User: A lone phenylalanine sits within an acid-rich patch on large ribosomal subunit protein eL18 from Picrophilus torridus. What does an antibody Fv need to bind there?

The target sequence: MSVKVEKKTDSYLKDTIQKLLERSRESGSVFWRDIAIRLSSSRKNYATVNLGKLQRIASDDDIIVIPGYLLSSGVFNKKIKVSAFKISEKALKKLNDAGSEFVNLVDLASENPKGTNIKIIR

The starting Fv: VH: QVQLVQSGAEVKKPGASVKVSCKASGYDFIYYPINWMRQAPGQGLEWMGWIRVYTGKAKYADKFQGRVTFTLDTSISTAYMELSRLRSDDTAVYYCARKSFTMSAFLYWGQGTLVTVSS VL: DVVMTQSPLSLPVTLGQPASISCRSSQSLVNSKGDSMLHWYLQKPGQSPQLLIYKASNRASGVPDRFSGSGSGTDFTLKISRVEAEDVGVYYCMQNLQEPYTFGQGTKLEIK

Here is the predicted structure of the unmutated complex.
């Protein structure tokens, strides 16, 4: 089980990086290449962001990318659009309960290949 | 490709209920709410509400509150709309739709399901 | 509820000529980022609605550049610079700034 989980995680990470690089090449924008580079580094360098931080620094209607993990700590009631490499189950529920939305990085990159009007939060 | 494929046309009598299905493919079903609209013959479009897939929480337009129920079967990526106590003025084409994340507009629509309510 | 009013409701047009459709909302559609949450759809005969313009002025992917949207706040216009046969159908404006989401009555475009 742990080997399959590790392989699945590595495969998901590799697939994510590859697709973000593709979107960057197709659009001519460096935005998703920068995100892909951050995800290619050591996992200790990944962002770890709690919803409490998004509450403090995000504004309603923001589109936010987290190059790393979105976790559930803190009060959250903003109406935003968030994308991250991974999200905890509790964070996803809290986002949705507040009227916010989550999408994975690859789907966001497919819809917004230039990364226009996206805030990166670490 | 994102696709939303709906169940076929239905004929119902007043007082009955109808349940329309909407099967999604081509994206991660749990992240995007499903919205429902309807269009009576020769008339405009009317929003009925949405359901958030991950939480199962639904919002209904006031006009339909108490008569409409949105449900899900996530194992087959399918959303359902059930409308009860049908009246003749519920005759309409019913649509499911999903927003584009960045455009915030309904980019993806099902093909529509005609529900005819007649005695 | 936000009321959306379209004019005209019927629009016969000669092929190759311009067409213009007006949409007015009963209140401002501007969100906190300054976007007008007003969208235009075309419903061709026998089809589902298809997105043409989002946020007042942005063409959706694959929409010909003869379609353009303008306006902000409460007054919006969809223009077709040169009408083609494939443009026949009913045009709807729609707002989703606040629930319930609401549509205009529709404008039926026909070739005369």
């Amino acid at each position: 089980m742990s080997v399959k989980v590790e392989k699945k995680t590595d495969s998901y990470l590799k697939d994510t990086i590859q697709k973000l690089l593709e979107r960057s090449r197709e659009s001519g924008s460096v935005f998703w290449r920068d995100i892909a580079i951050r995800l290619s580094s050591s996992r200790k360098n990944y962002a770890t962001v709690n919803l409490g931080k998004l509450q403090r620094i995000a504004s309603d209607d923001d589109i936010i990318v987290i190059p790393g993990y979105l976790l559930s700590s803190g009060v959250f009631n903003k109406k935003i659009k968030v994308s991250a490499f991974k999200i905890s189950e509790k964070a996803l529920k809290k986002l949705n309960d507040a009227g916010s939305e989550f999408v994975n990085l690859v789907d966001l990159a497919s819809e917004n290949p230039k990364g226009t009007n996206i805030k990166i939060i670490r | 490709q994102v696709q939303l494929v709906q169940s076929g046309a239905e004929v119902k009598k007043p007082g009955a209920s109808v349940k329309v299905s909407c099967k999604a493919s081509g994206y991660d079903f749990i992240y995007y709410p499903i919205n429902w609209m309807r269009q009576a013959p020769g008339q405009g479009l009317e929003w009925m509400g949405w359901i958030r897939v991950y939480t199962g929480k639904a919002k209904y337009a006031d006009k339909f509150q108490g008569r409409v129920t949105f449900t899900l079967d996530t194992s087959i990526s399918t959303a359902y709309m059930e409308l009860s106590r049908l009246r003749s003025d519920d005759t309409a084409v019913y649509y499911c739709a999903r927003k584009s994340f960045t455009m915030s507009a309904f980019l993806y629509w099902g093909q529509g399901t005609l529900v005819t309510v007649s005695s | 509820d936000v009321v959306m009013t379209q004019s005209p409701l019927s629009l016969p047009v000669t092929l190759g000529q311009p067409a213009s459709i007006s949409c007015r909302s009963s209140q401002s559609l501007v969100n906190s980022k300054g976007d007008s949450m007003l969208h235009w759809y075309l419903q061709k005969p026998g089809q589902s609605p298809q997105l043409l313009i989002y946020k007042a002025s942005n063409r959706a992917s694959g929409v010909p550049d003869r379609f353009s949207g303008s306006g902000s706040g409460t007054d919006f216009t969809l223009k077709i610079s040169r009408v083609e046969a494939e443009d026949v159908g009913v045009y709807y404006c729609m707002q989703n700034l606040q629930e319930p989401y609401t549509f205009g009555q529709g404008t039926k475009l026909e070739i005369k």

Model: Every structure and outcome here comes from computation rather than measurement. Numbering runs sequentially along each chain, not by an antibody scheme. Antibody residues are marked heavy or light, and the baseline is the best design so far.

User: Heavy S104, in CDR-H3, hydrogen-bonds to target K81. Could heavy S104D weaken the interaction?

Model: Yes, it is predicted to weaken it greatly. The aspartate forms a salt bridge with target K81, but heavy R52, F101 and T102 each lose a hydrogen bond involving backbone. Those losses may outweigh the new charge pair in this setting.

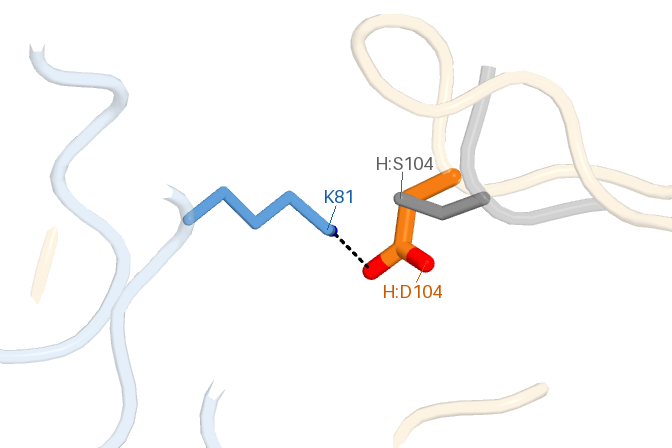
Heavy S104D beside target K81, with the old side chain gray, the new one orange and target residues blue. Only one of the repeated predictions is pictured each time, with dashes for its possible hydrogen bonds; the text goes by what most predictions agree on, which may be fewer bonds.

User: Heavy Y32, in CDR-H1, rests on target V103. Would the heavy Y32F variant outcompete the baseline?

Model: Plausibly not; they look evenly matched in the predictions. Phenylalanine keeps that contact, suggesting the hydroxyl adds little. The starting design remains the baseline.

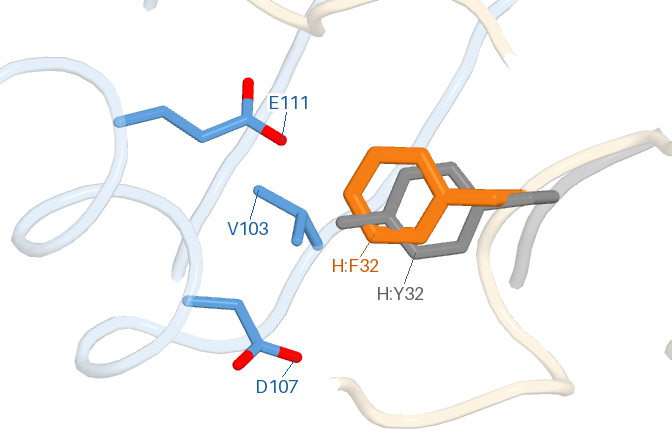
Heavy Y32F with target V103, D107 and E111.

User: Heavy Y54, in CDR-H2, lies against target L92 and K93, while heavy S100 and S104 hydrogen-bond to target E111 and K81, respectively. What is the verdict on heavy Y54F, S100H and S104D together: tighter, looser or the same?

Model: Slightly tighter, as modelled, and this becomes the baseline. Heavy F54 adds target E89 to its helix contacts, heavy H100 leans on target E111 and bonds to its backbone, and heavy D104 pairs with target K81. This variant alone cannot apportion the credit.

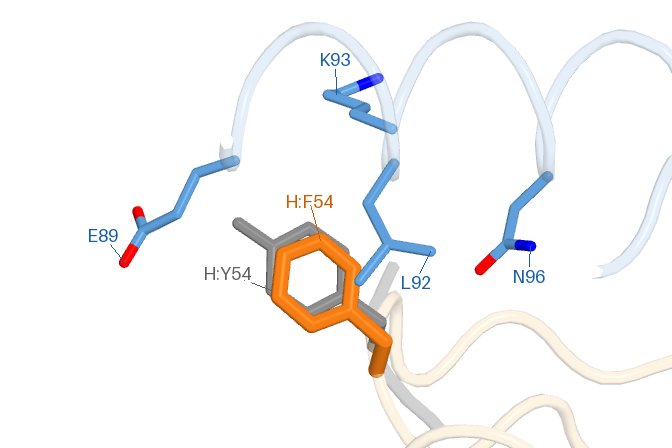
Heavy Y54F with target E89, L92, K93 and N96.

User: Heavy T102, in CDR-H3, touches target I63 and N112. Is the heavy T102V variant a stronger or weaker binder than the baseline?

Model: Stronger, by prediction, so the change carries forward. Valine touches the same residues with a methyl in place of the hydroxyl, which probably suits the nonpolar side chain of target I63.

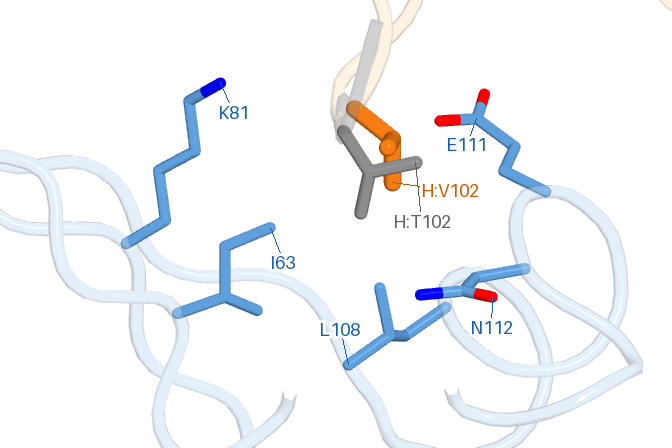
Heavy T102V among target I63, K81, L108, E111 and N112.

User: Heavy H100 sits against target E111. Is binding impaired by heavy H100D?

Model: Yes, predicted binding is severely impaired, and the antibody cannot be placed reliably on the target. Repulsion between the aspartate and target E111 is a plausible cause.

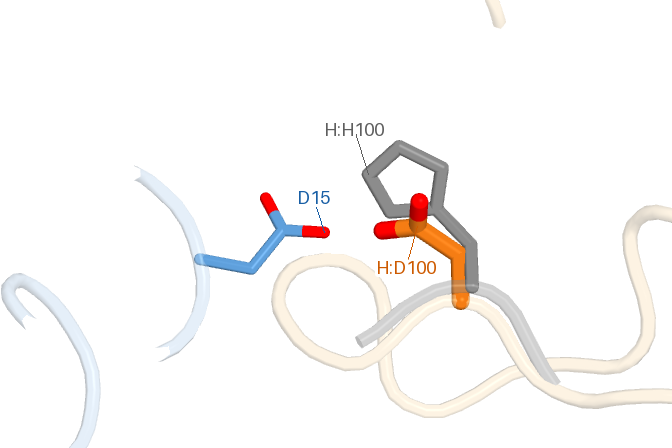
Heavy H100D with target D15, the old binder laid onto the new pose.

User: At that same contact with target E111, is heavy H100Y likely to strengthen binding?

Model: No, it is expected to be neutral. Tyrosine lies against target E111 and hydrogen-bonds to its backbone, so one ring seems able to replace the other. The baseline keeps histidine.

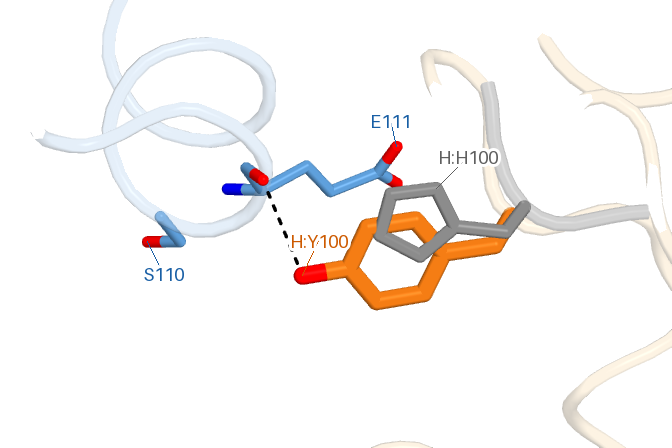
Heavy H100Y beside target S110 and E111.

User: Heavy I30 has no lasting target contact, heavy P33 touches target E101, and heavy R98 forms a salt bridge with target E111. Could heavy I30Y, P33Y and R98H together weaken the interaction?

Model: Yes, they are predicted to weaken it sharply, and the antibody sits differently. Heavy Y30 hydrogen-bonds to target E89, but heavy Y33 and H98 find no consistent partner. Losing the salt bridge may matter, though no single change can be blamed.

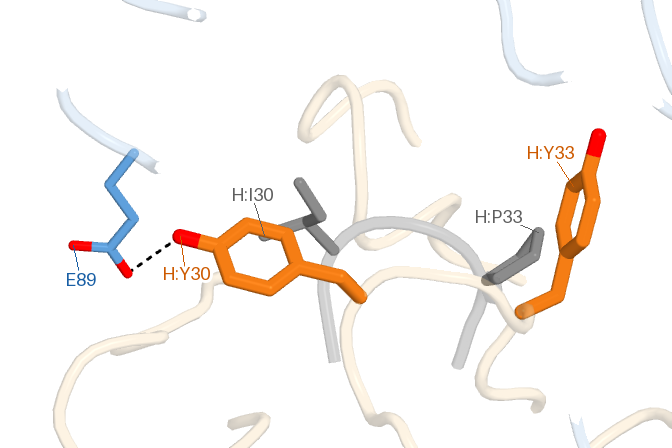
Heavy I30Y and P33Y with target E89, the old binder laid onto the new pose.

User: Heavy F54 covers target E89, L92 and K93. Would the heavy F54Y variant outcompete the baseline?

Model: No, the prediction is that it would lose. Tyrosine keeps only target L92, perhaps because its hydroxyl stops the ring from settling along the helix. This reversal isolates one of the three earlier changes and supports phenylalanine here.

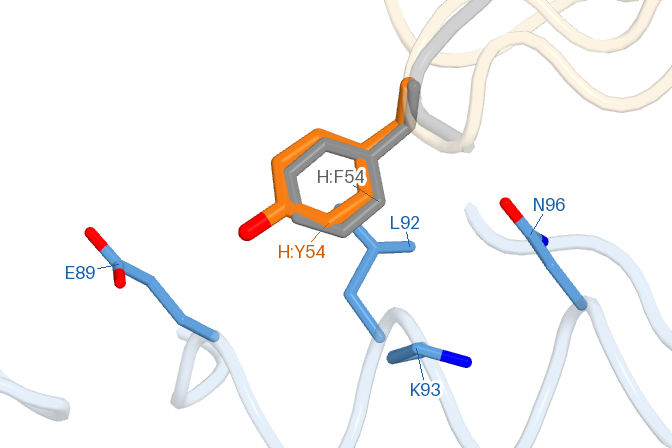
Heavy F54Y with target E89, L92, K93 and N96.

User: Heavy H100 has an acidic neighbor in target E111. Does heavy H100R make binding tighter, looser or the same?

Model: About the same, as computed. Arginine makes a salt bridge with target E111, while the one between heavy R52 and target E101 disappears. Gain and loss may cancel, and the baseline stands.

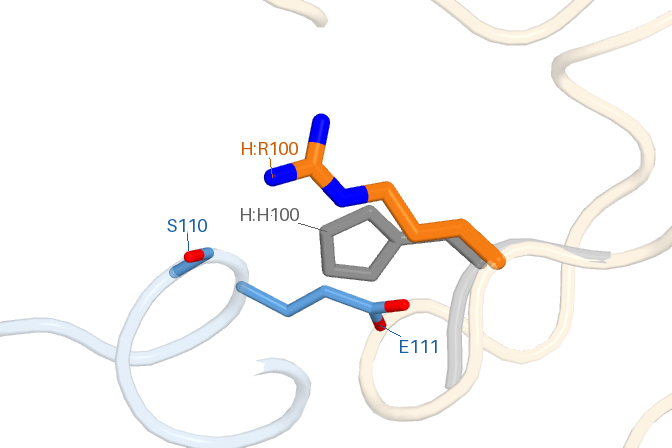
Heavy H100R beside target S110 and E111.

User: Heavy P33, in CDR-H1, meets target E101. Is the heavy P33H variant stronger or weaker than the baseline?

Model: Weaker, in the predictions. Histidine makes no lasting contact, heavy R52 loses its salt bridge, and heavy F101 leaves target F102, the site's lone phenylalanine. Compact, rigid proline may help the neighboring loops fit.

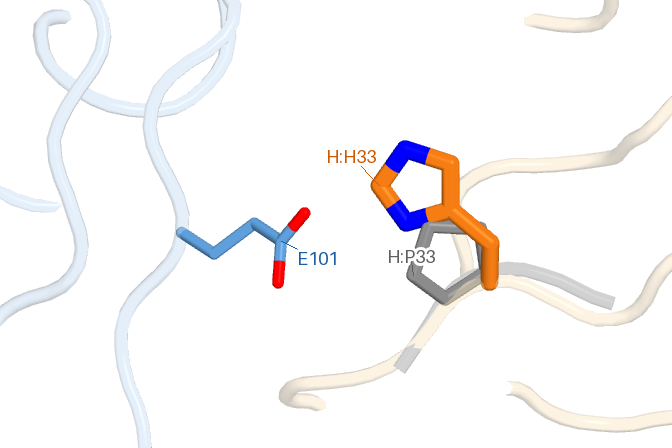
Heavy P33H near target E101.

User: Heavy Y31 touches target L92, F102 and V103. Heavy R52 meets target N96 and pairs with target E101. Heavy F101 nestles among target K81, E101, F102, V103 and L108. Is binding impaired by combining heavy Y31F, R52Y and F101Y?

Model: Yes, modelled binding is badly impaired. Heavy F31 loses target V103, and heavy Y52 cannot form the salt bridge. Heavy Y101 bonds to the backbone of target V82 but gives up target E101 and F102. Any of these losses could contribute.

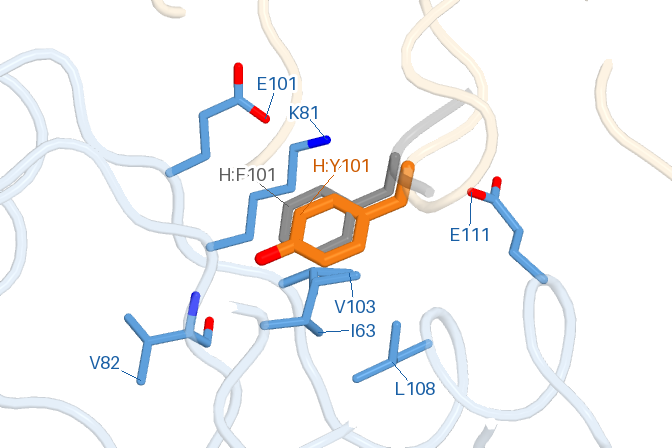
Heavy F101Y among target I63, K81, V82, E101, V103, L108 and E111.

User: Heavy F101 also hydrogen-bonds through its backbone to target K81 and E111. Is heavy F101W alone likely to strengthen binding?

Model: No, it is expected to weaken it. Tryptophan keeps the old contacts, reaches target V82 and hydrogen-bonds to target E101, but heavy P33 and R52 lose their hold on that glutamate. The larger ring may gain contacts at its neighbors' expense.

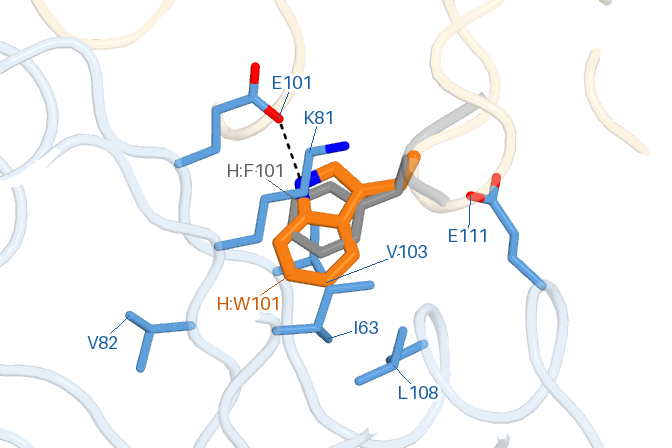
Heavy F101W among target I63, K81, V82, E101, V103, L108 and E111.

User: Heavy F54 lies along target E89, L92 and K93, two of them charged. Could heavy F54R weaken the interaction?

Model: Yes, the predictions suggest it does. Arginine pairs with target E89 and keeps target L92, but loses target K93, as tyrosine does. A plain nonpolar ring seems to cover this helix better.

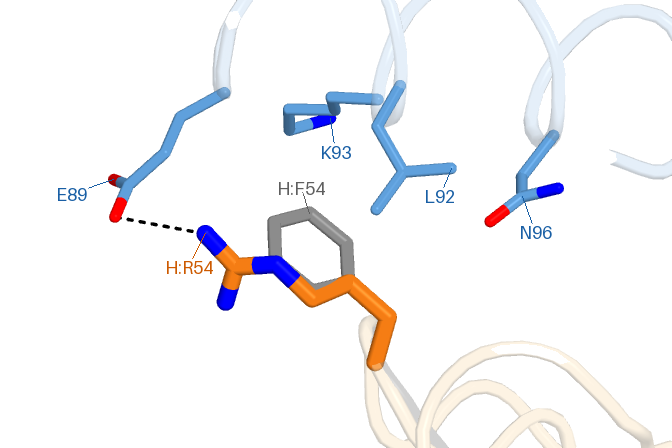
Heavy F54R with target E89, L92, K93 and N96.

User: Heavy D28, in CDR-H1, only grazes target N104 and D107. Would the heavy D28T variant outcompete the baseline?

Model: Yes, it is predicted to, and it becomes the baseline. Threonine hydrogen-bonds to both residues, and heavy Y31 also reaches target N104. Removing a negative charge beside target D107 probably lets the loop settle closer.

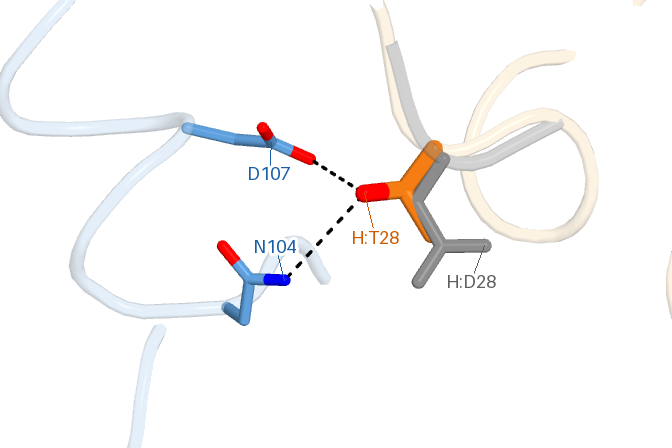
Heavy D28T beside target N104 and D107.

User: Heavy D104 forms a salt bridge with target K81. What is the verdict on heavy D104S: tighter, looser or the same?

Model: Much the same, as modelled, so aspartate stays. Serine hydrogen-bonds to target K81 instead, suggesting the charge is dispensable. Since aspartate fares far worse in the starting design, its effect seems to depend on the surrounding residues, in a way the contacts do not fully explain.

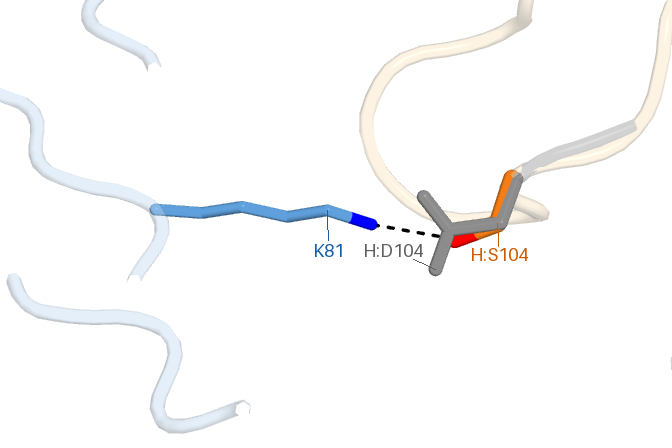
Heavy D104S beside target K81.

User: Heavy H100 now rests on target E111 and bonds to its backbone. Is the heavy H100N variant a stronger or weaker binder than the baseline?

Model: Weaker, by prediction. Asparagine still touches target E111 but loses the hydrogen bond, and heavy R52 loses its salt bridge. With histidine, tyrosine and arginine faring alike, asparagine may simply be too small.

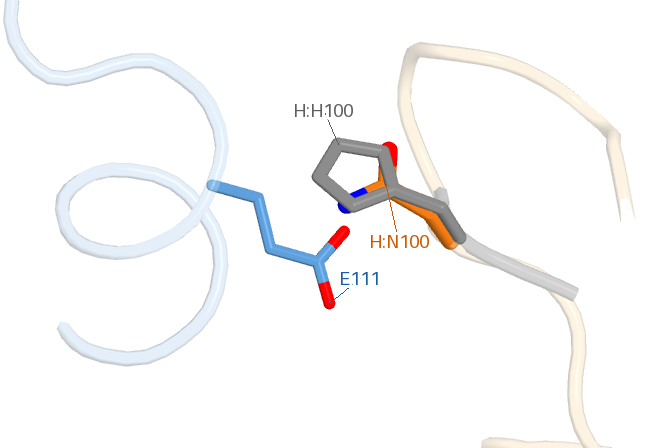
Heavy H100N beside target E111.

User: Heavy Y31 contacts target L92, F102, V103 and N104, heavy Y32 touches target V103, and heavy V102 meets target I63 and N112. Is binding impaired by heavy Y31F, Y32F and V102H together?

Model: Yes, predicted binding is impaired. Both phenylalanines keep their contacts, while heavy H102 leaves target I63, touches target T116 and hydrogen-bonds to target N112. Losing that nonpolar contact is a plausible cost, but the combination leaves the cause open.

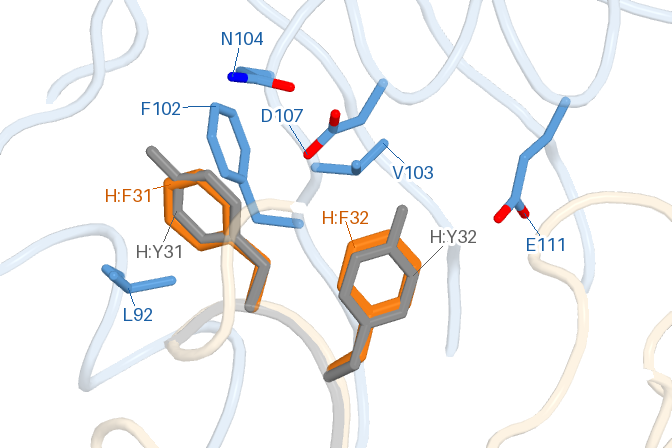
Heavy Y31F and Y32F with target L92, F102, V103, N104, D107 and E111.

User: Which design comes out best overall?

Model: The one carrying heavy D28T, Y54F, S100H, T102V and S104D, with the light chain unchanged. It ranks far above the start, and its interface is predicted with confidence.

Its sequence: VH: QVQLVQSGAEVKKPGASVKVSCKASGYTFIYYPINWMRQAPGQGLEWMGWIRVFTGKAKYADKFQGRVTFTLDTSISTAYMELSRLRSDDTAVYYCARKHFVMDAFLYWGQGTLVTVSS VL: DVVMTQSPLSLPVTLGQPASISCRSSQSLVNSKGDSMLHWYLQKPGQSPQLLIYKASNRASGVPDRFSGSGSGTDFTLKISRVEAEDVGVYYCMQNLQEPYTFGQGTKLEIK

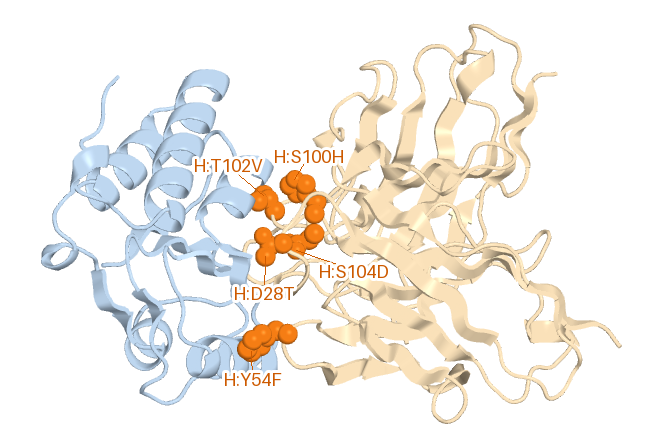
The whole final complex, target pale blue and binder pale orange, with side chains that differ from the start as orange spheres.

User: What does this target want from a binder?

Model: The predictions favor a closely fitted nonpolar center. Heavy F101 and Y31 cover the strand around target F102 and V103, phenylalanine at heavy 54 lies along the helix at target L92, and valine at heavy 102 meets target I63. Either tyrosine or phenylalanine serves at heavy 32.

Around that center, they favor neutral or positive partners for the target's acids: threonine at heavy 28, and histidine, tyrosine or arginine at heavy 100. Heavy R52 and R98 pair with target E101 and E111, and light N31, S32 and K33 meet the target loop from D60 to D62, though no variant isolates their contributions. Heavy 104 accepts serine or aspartate once the other changes are present.

They disfavor aspartate at heavy 28 or 100, asparagine at heavy 100, histidine at heavy 33, tryptophan at heavy 101, and tyrosine or arginine at heavy 54. An added salt bridge is no assurance of better predicted binding, especially when neighboring contacts give way.